The starting design was a 72-residue helical minibinder, set against a protein from Mycobacteriaceae annotated as containing a bacteriophage CI repressor N-terminal domain.

The target sequence: MTTTYQIRWIPQAVENLLHNHDIQTRNELAKVLGVGRSTVYDAFDDDWSGNASIKVLAAMAGHFRVPLARLVTEPGRR

The starting binder: SIFRSFIDKATELPKSLDPTEFVIKLAELDDEFEDIMDAISSDDDSSSDDLEEYNEVKQYFQKAVVDAIDSD

Co-folded model of the target and the binder:
Amino acid sequence: MTTTYQIRWIPQAVENLLHNHDIQTRNELAKVLGVGRSTVYDAFDDDWSGNASIKVLAAMAGHFRVPLARLVTEPGRR
Amino acid sequence: SIFRSFIDKATELPKSLDPTEFVIKLAELDDEFEDIMDAISSDDDSSSDDLEEYNEVKQYFQKAVVDAIDSD
Repeated sequence: MTTTYQIRWIPQAVENLLHNHDIQTRNELAKVLGVGRSTVYDAFDDDWSGNASIKVLAAMAGHFRVPLARLVTEPGRR
Repeated sequence: SIFRSFIDKATELPKSLDPTEFVIKLAELDDEFEDIMDAISSDDDSSSDDLEEYNEVKQYFQKAVVDAIDSD
């Protein structure tokens, strides 16, 4: 099995969620989630796009209590 | 083997868990796996077999996340 599976953030959904919680920057998000800044900067570009790591996805879903499917897309599953 | 033990741990996570809780617990297993693999690789006689098994565990975890997303 050589095919890599990538889960990607939905940038507008992420931005809307964070805006509702008064979070505007990746640094603010890192403080809110209690994770390192580099962890969040590696997961998100400045437009909230990027590859969703398991660690950051779990932190987002657990802290904000939103369905996983609201935050990310799956390439070509269905 | 250590690789199989982590796949077993992920497989034994209750399927009745809320998808968010499932992914949270899987992220904890992923962190533990990476810590152990860092400790092992420091004294290492690395081989392509170990890299392949490492990648199989990571792909299994990724697939489990995708399945949780589909059930949510």

From the binder's second helix, Thr20, Val23, Ile24 and Ala27 lay against the target's Ile54, Ala58, Ala61 and Leu68. From the third, Gln62, Val65, Val66 and Ile69 covered a patch including the target's Tyr5, Ile7, Leu68 and Ala69. The binder's Asp70 sat near the like-charged target Glu74, and its terminal Asp72 hydrogen-bonded to the backbone of target Leu68.

Every structure and effect described here was computed, and none was measured. Each step made several replacements in the incumbent, the best design up to that point.

We began with D44G/A68V/I69V/D70R, and the binder was predicted to perform about like the incumbent. Its Val69 gave up the target's Ile7 and Glu74 but reached Val72, while its Arg70 turned the repulsion with Glu74 into a salt bridge. Gains and losses may have cancelled, and the starting design stayed.

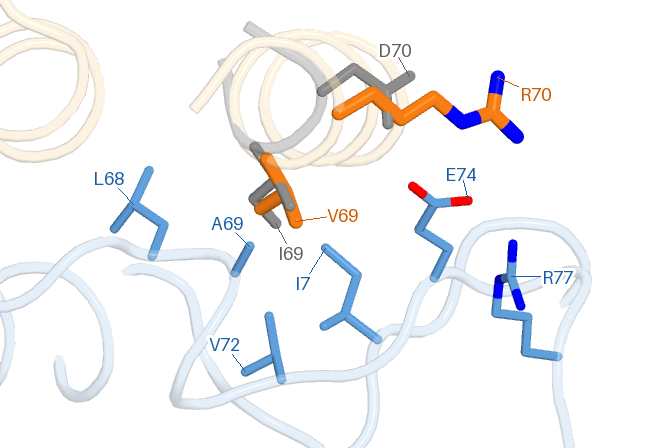
I69V and D70R near the target's Ile7, Leu68, Ala69, Val72 and Glu74, with old side chains gray, new ones orange and target residues blue. The close-ups each come from a single predicted structure, whose polar contacts are dashed; a bond that most other predictions lack is treated as absent in the text.

Variant V23I/A27L/I69L showed a large loss in predicted affinity and could not be placed reliably on the target. All three positions had faced hydrophobic target residues, so added bulk or altered branching may have spoiled a close fit.

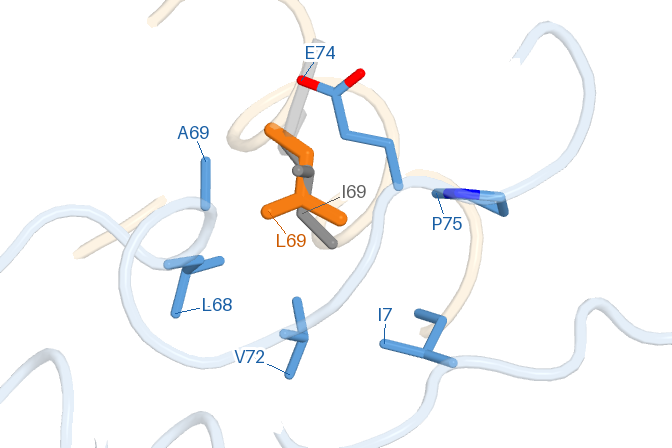
I69L beside the target's Ile7, Leu68, Ala69 and Val72.

If Q62K/D72Q were made, binding would probably be improved. The binder's neutral Gln72 hydrogen-bonded to the backbone of target Ala69 as well as Leu68, plausibly anchoring the tail better. Its Lys62 still leaned on target Tyr5, while the hydrogen bond to that residue's backbone passed to binder Gln59. This became the incumbent.

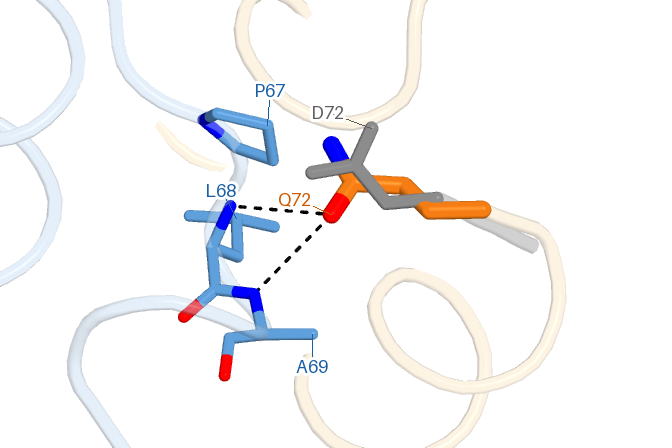
D72Q with the target's Pro67, Leu68 and Ala69.

Next came A27V/K62R/A68L/I69F, predicted to underperform the incumbent badly. No dependable binding arrangement emerged. Every replacement added bulk, and the binder's Phe69 may have been too large to lie against the target's Leu68 and Ala69.

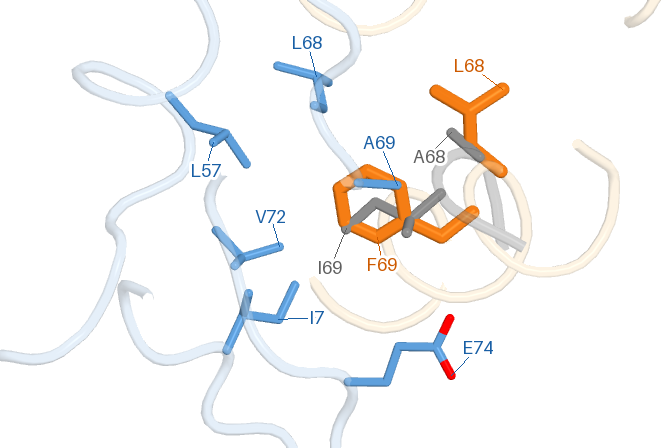
I69F and A68L near the target's Ile7, Leu57, Leu68 and Ala69.

For A27T/K63R/D67N, the computed result was a steep drop in affinity. The binder's Thr27 met target Lys55, where alanine had met Ile54, and its Val65 lost target Ile7. Binder positions 63 and 67 kept their former roles, so the branched, polar threonine was a reasonable suspect.

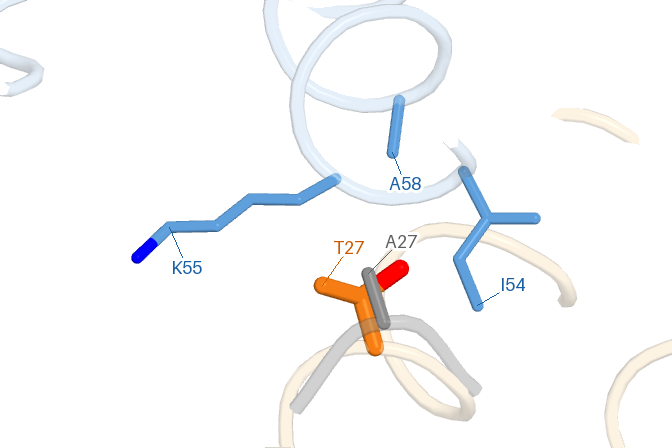
A27T beside the target's Ile54, Lys55 and Ala58.

With K62R/D70E/Q72K, binding would probably be compromised. The binder's Arg62 stayed against target Tyr5, but Lys72 held none of the glutamine's contacts, including its backbone hydrogen bonds. The binder's Glu70 moved clear of target Glu74, yet lost a salt bridge that the incumbent's aspartate made with target Arg77.

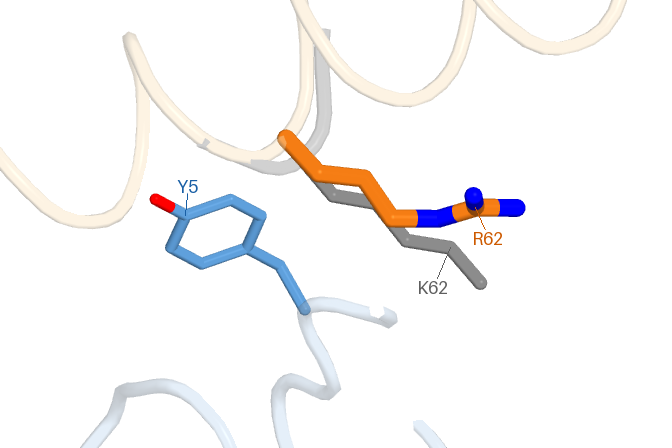
K62R next to the target's Tyr5.

We then assessed P14A/V66L/I69V/D70R, which was predicted to outperform the incumbent. The binder's Leu66 covered the target's Tyr5, Ile7 and Glu74, Val69 added target Val72, and Arg70 paired with Glu74. Elsewhere, binder Val23 reached target Leu57. I69V/D70R had brought no clear gain earlier, so the benefit may have depended on the leucine or the changed background. All four were carried forward, including Ala14, away from the interface.

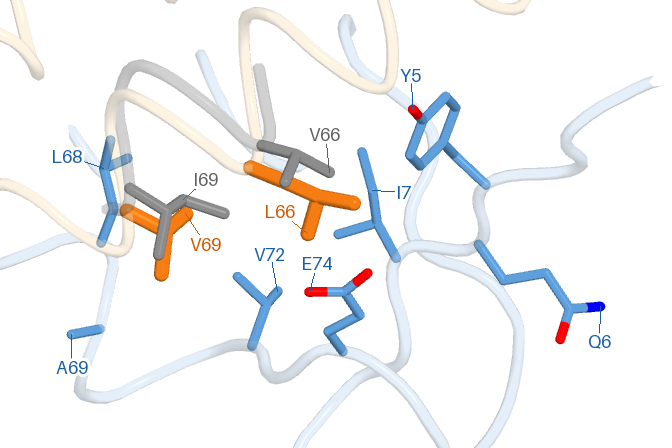
V66L and I69V among the target's Tyr5, Ile7, Leu68, Ala69 and Val72.

Variant T20F/K63E/V65M/V69L suffered a large loss in modelled affinity. The binder's Phe20 gained target Gly62, but Met65 lost target Ile7 and Leu69 lost target Val72. Longer side chains thus reached fewer partners at these two positions, suggesting that compact valines let the helix sit better.

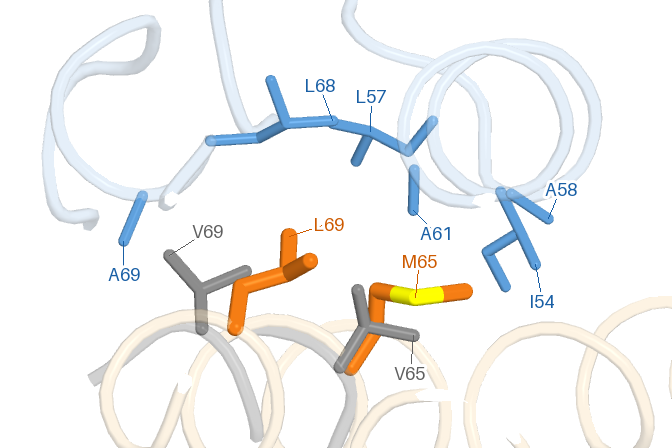
V69L and V65M near the target's Ile54, Leu57, Leu68 and Ala69, with the old binder laid onto the new pose.

If A27Q/D30E/K62P were made, binding would probably be severely weakened. The binder's Gln27 extended to target Lys55, but Pro62 lost target Ile7 and Gln59 let go of target Tyr5. Proline lacks the backbone hydrogen that a helix needs, so it may have distorted this stretch.

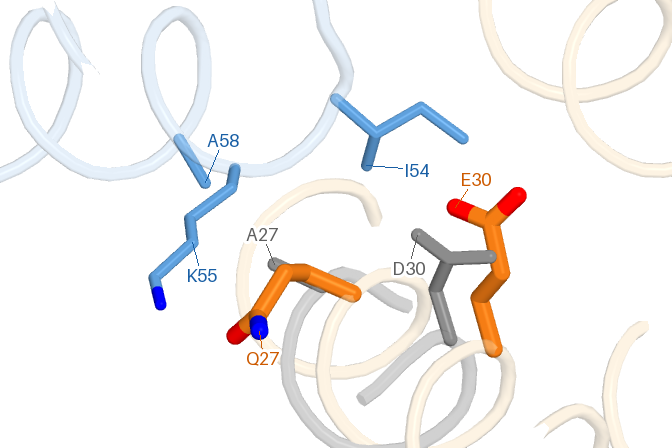
A27Q and D30E by the target's Ile54, Lys55 and Ala58.

The pair Q59E/Q72F was predicted to fall far below the incumbent. The binder's Glu59 kept the hydrogen bond to the backbone of target Tyr5, though it no longer nestled against that residue. Its Phe72, with no side-chain hydrogen-bonding group, left the target's Pro67 and Leu68 altogether, probably the costlier change.

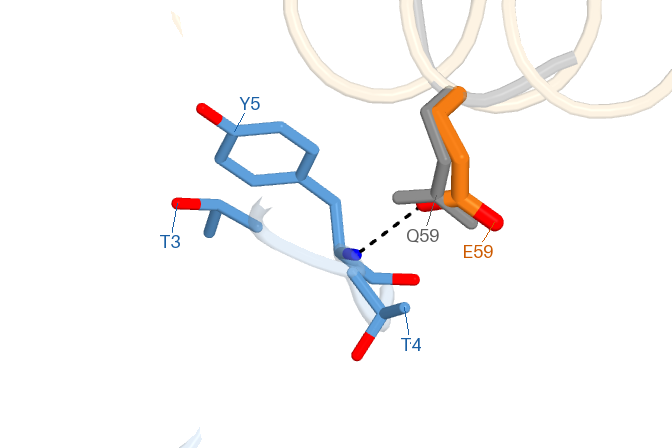
Q59E beside the target's Thr3, Thr4 and Tyr5.

Variant V23E/D30E/R70K brought a large loss in predicted affinity, and its position on the target became uncertain. The binder's Val23 had sat among the target's Leu57, Ala58 and Leu68, where burying a charge would be expensive. That seemed a likelier cause than the two charge-preserving replacements.

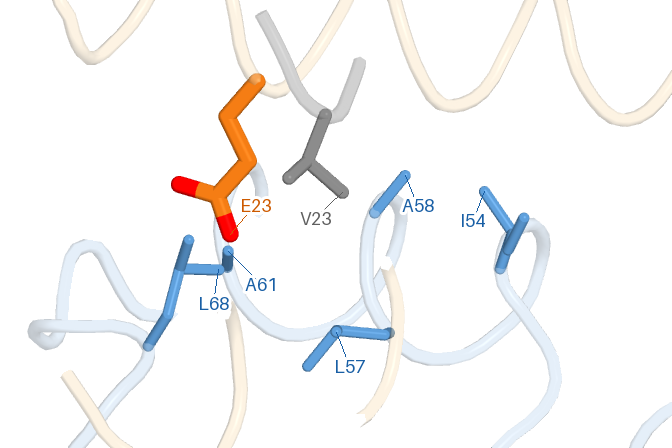
V23E among the target's Leu57, Ala58 and Leu68, with the variant laid onto the earlier design's pose.

With D31Q/K63I/V65Y/L66M, binding would probably be badly compromised. No trustworthy complex was obtained. The binder gave up the charge that paired its Asp31 with target Lys55, and a tyrosine may not have fitted where valine met the target's Ile7 and Ile54.

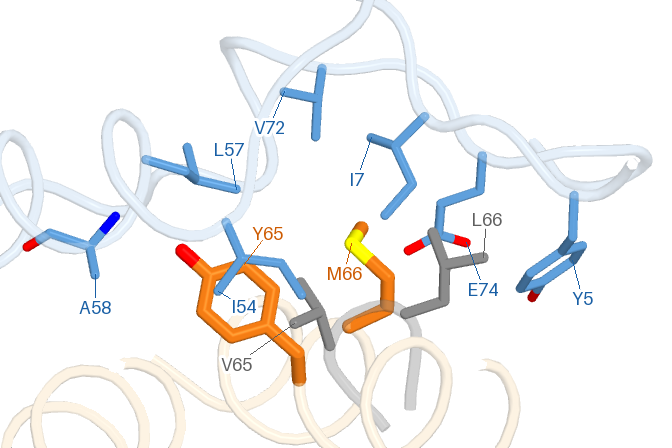
L66M and V65Y near the target's Tyr5, Ile7, Ile54 and Leu57.

We assessed D31E/Q59W, and the binder was predicted to underperform the incumbent. Its Glu31 preserved the salt bridge with target Lys55. Its Trp59 rested on target Tyr5 but lost Thr4 and the backbone hydrogen bond, while binder Thr20 slipped off target Ala61. The larger ring apparently did not repay those losses.

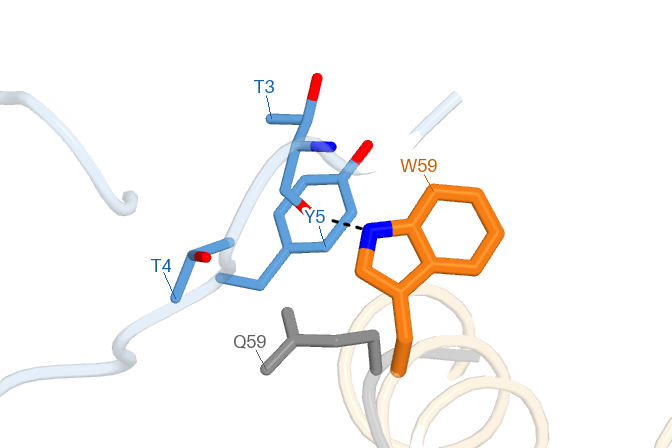
Q59W with the target's Thr3, Thr4 and Tyr5.

For Q59P/A68L, computed affinity fell sharply. The binder's Pro59 touched the target's Thr3 and Tyr5 but offered no hydrogen bond. Its Leu68 pressed more fully on the target's own Leu68, while binder Val23 lost target Leu57 and binder Gln72 loosened. Either replacement could have shifted the helices.

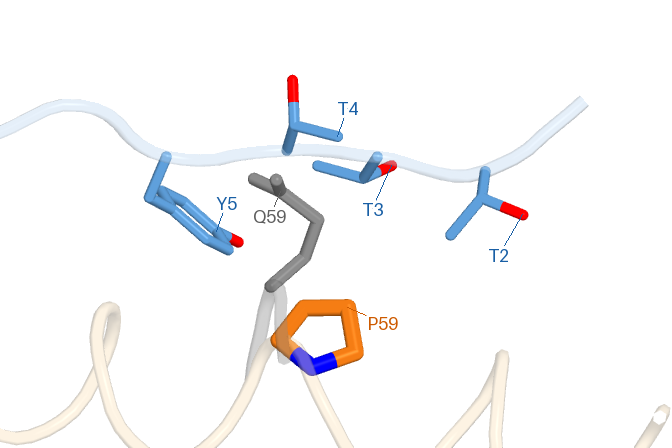
Q59P alongside the target's Thr2, Thr3, Thr4 and Tyr5.

If D18P/K63D/A64V were made, binding would probably be strengthened. Where lysine had only leaned on target Tyr5, the binder's Asp63 hydrogen-bonded to it, as did Lys62, replacing the contacts of binder Gln59. A short hydrogen-bond acceptor seemed to suit this tyrosine, although the binder's Pro18 and Val64, both off the interface, might have helped indirectly. This became the incumbent.

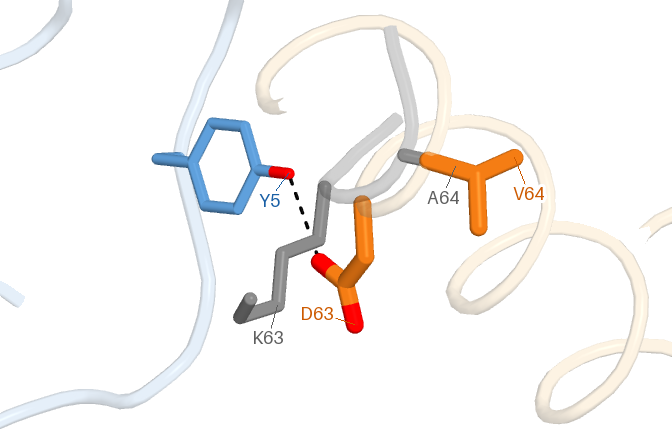
K63D and A64V near the target's Tyr5.

Next, F6Y/K25E/D50E was predicted to perform much like the incumbent. None of these binder positions had a lasting contact with the target. A salt bridge appeared between binder Asp31 and target Lys55 without evident benefit, and the incumbent stayed.

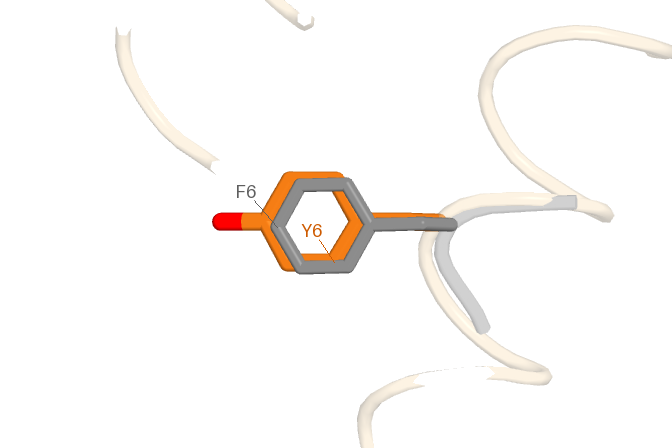
F6Y, with no target residue near enough to draw.

Variant L26P/R70I showed a large loss in predicted affinity and had no reliable placement. Proline may have disrupted the binder's second helix, and isoleucine could not replace the arginine's salt bridge with target Glu74. Their separate costs could not be told apart.

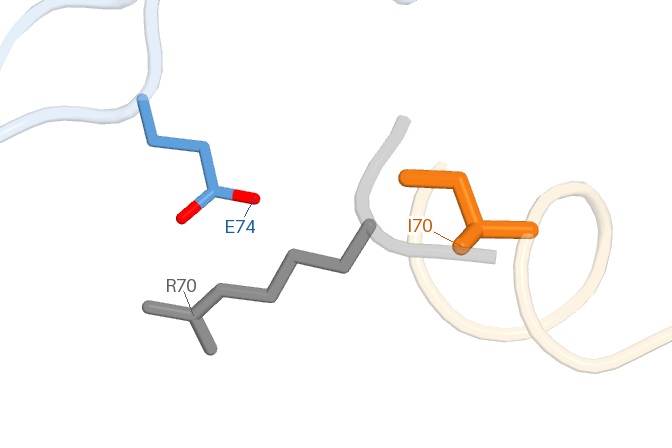
R70I beside the target's Glu74, with the variant laid onto the earlier design's pose.

With I36K/E56A, binding would probably be essentially untouched. Neither binder position engaged the target before or after, and the incumbent was retained.

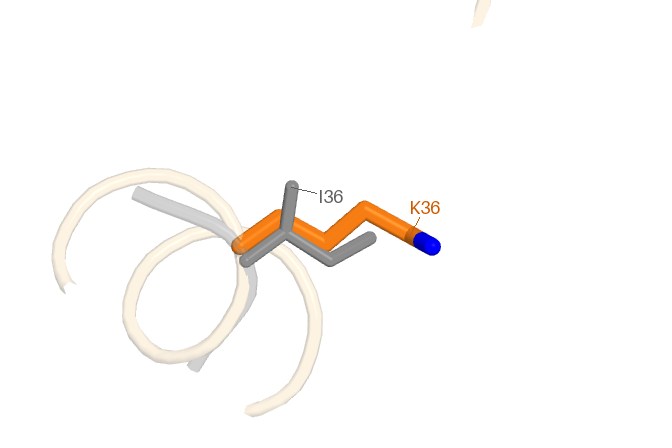
I36K, with no target residue within drawing distance.

The best design overall therefore carried P14A/D18P/Q62K/K63D/A64V/V66L/I69V/D70R/D72Q. It was predicted to bind far better than the start, with a confidently modelled interface.

Its sequence: SIFRSFIDKATELAKSLPPTEFVIKLAELDDEFEDIMDAISSDDDSSSDDLEEYNEVKQYFKDVVLDAVRSQ

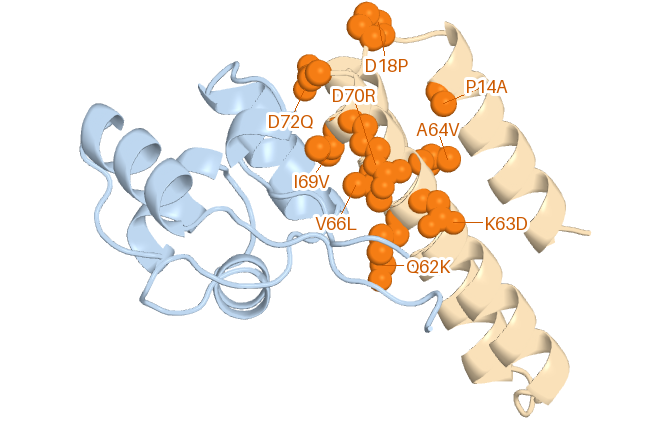
The whole final complex, with the target pale blue, the binder pale orange and side chains differing from the start as orange spheres.

What did this target want from a binder? Since replacements always came in groups, each preference remained an inference. The predictions favored a close hydrophobic fit: the binder's Val23 against the target's Leu57, Ala58 and Leu68, Ala27 and Phe61 against Ile54, Val65 against Ile7 and Ile54, Leu66 against Tyr5 and Pro75, and Val69 against Leu68, Ala69 and Val72. The binder's Thr20 completed this face at target Ala61.

Around that core, they favored specific polar partners: the binder's Lys62 and Asp63 hydrogen-bonding to target Tyr5, its Arg70 pairing with target Glu74, and its Gln72 holding the backbone of target Leu68.

They disfavored variants carrying anything larger than alanine at binder position 27, bulkier residues at 23 or 65, leucine or phenylalanine at 69, and lysine or phenylalanine at 72. They also argued against burying a charge in the hydrophobic patch and against prolines within the contacting helices.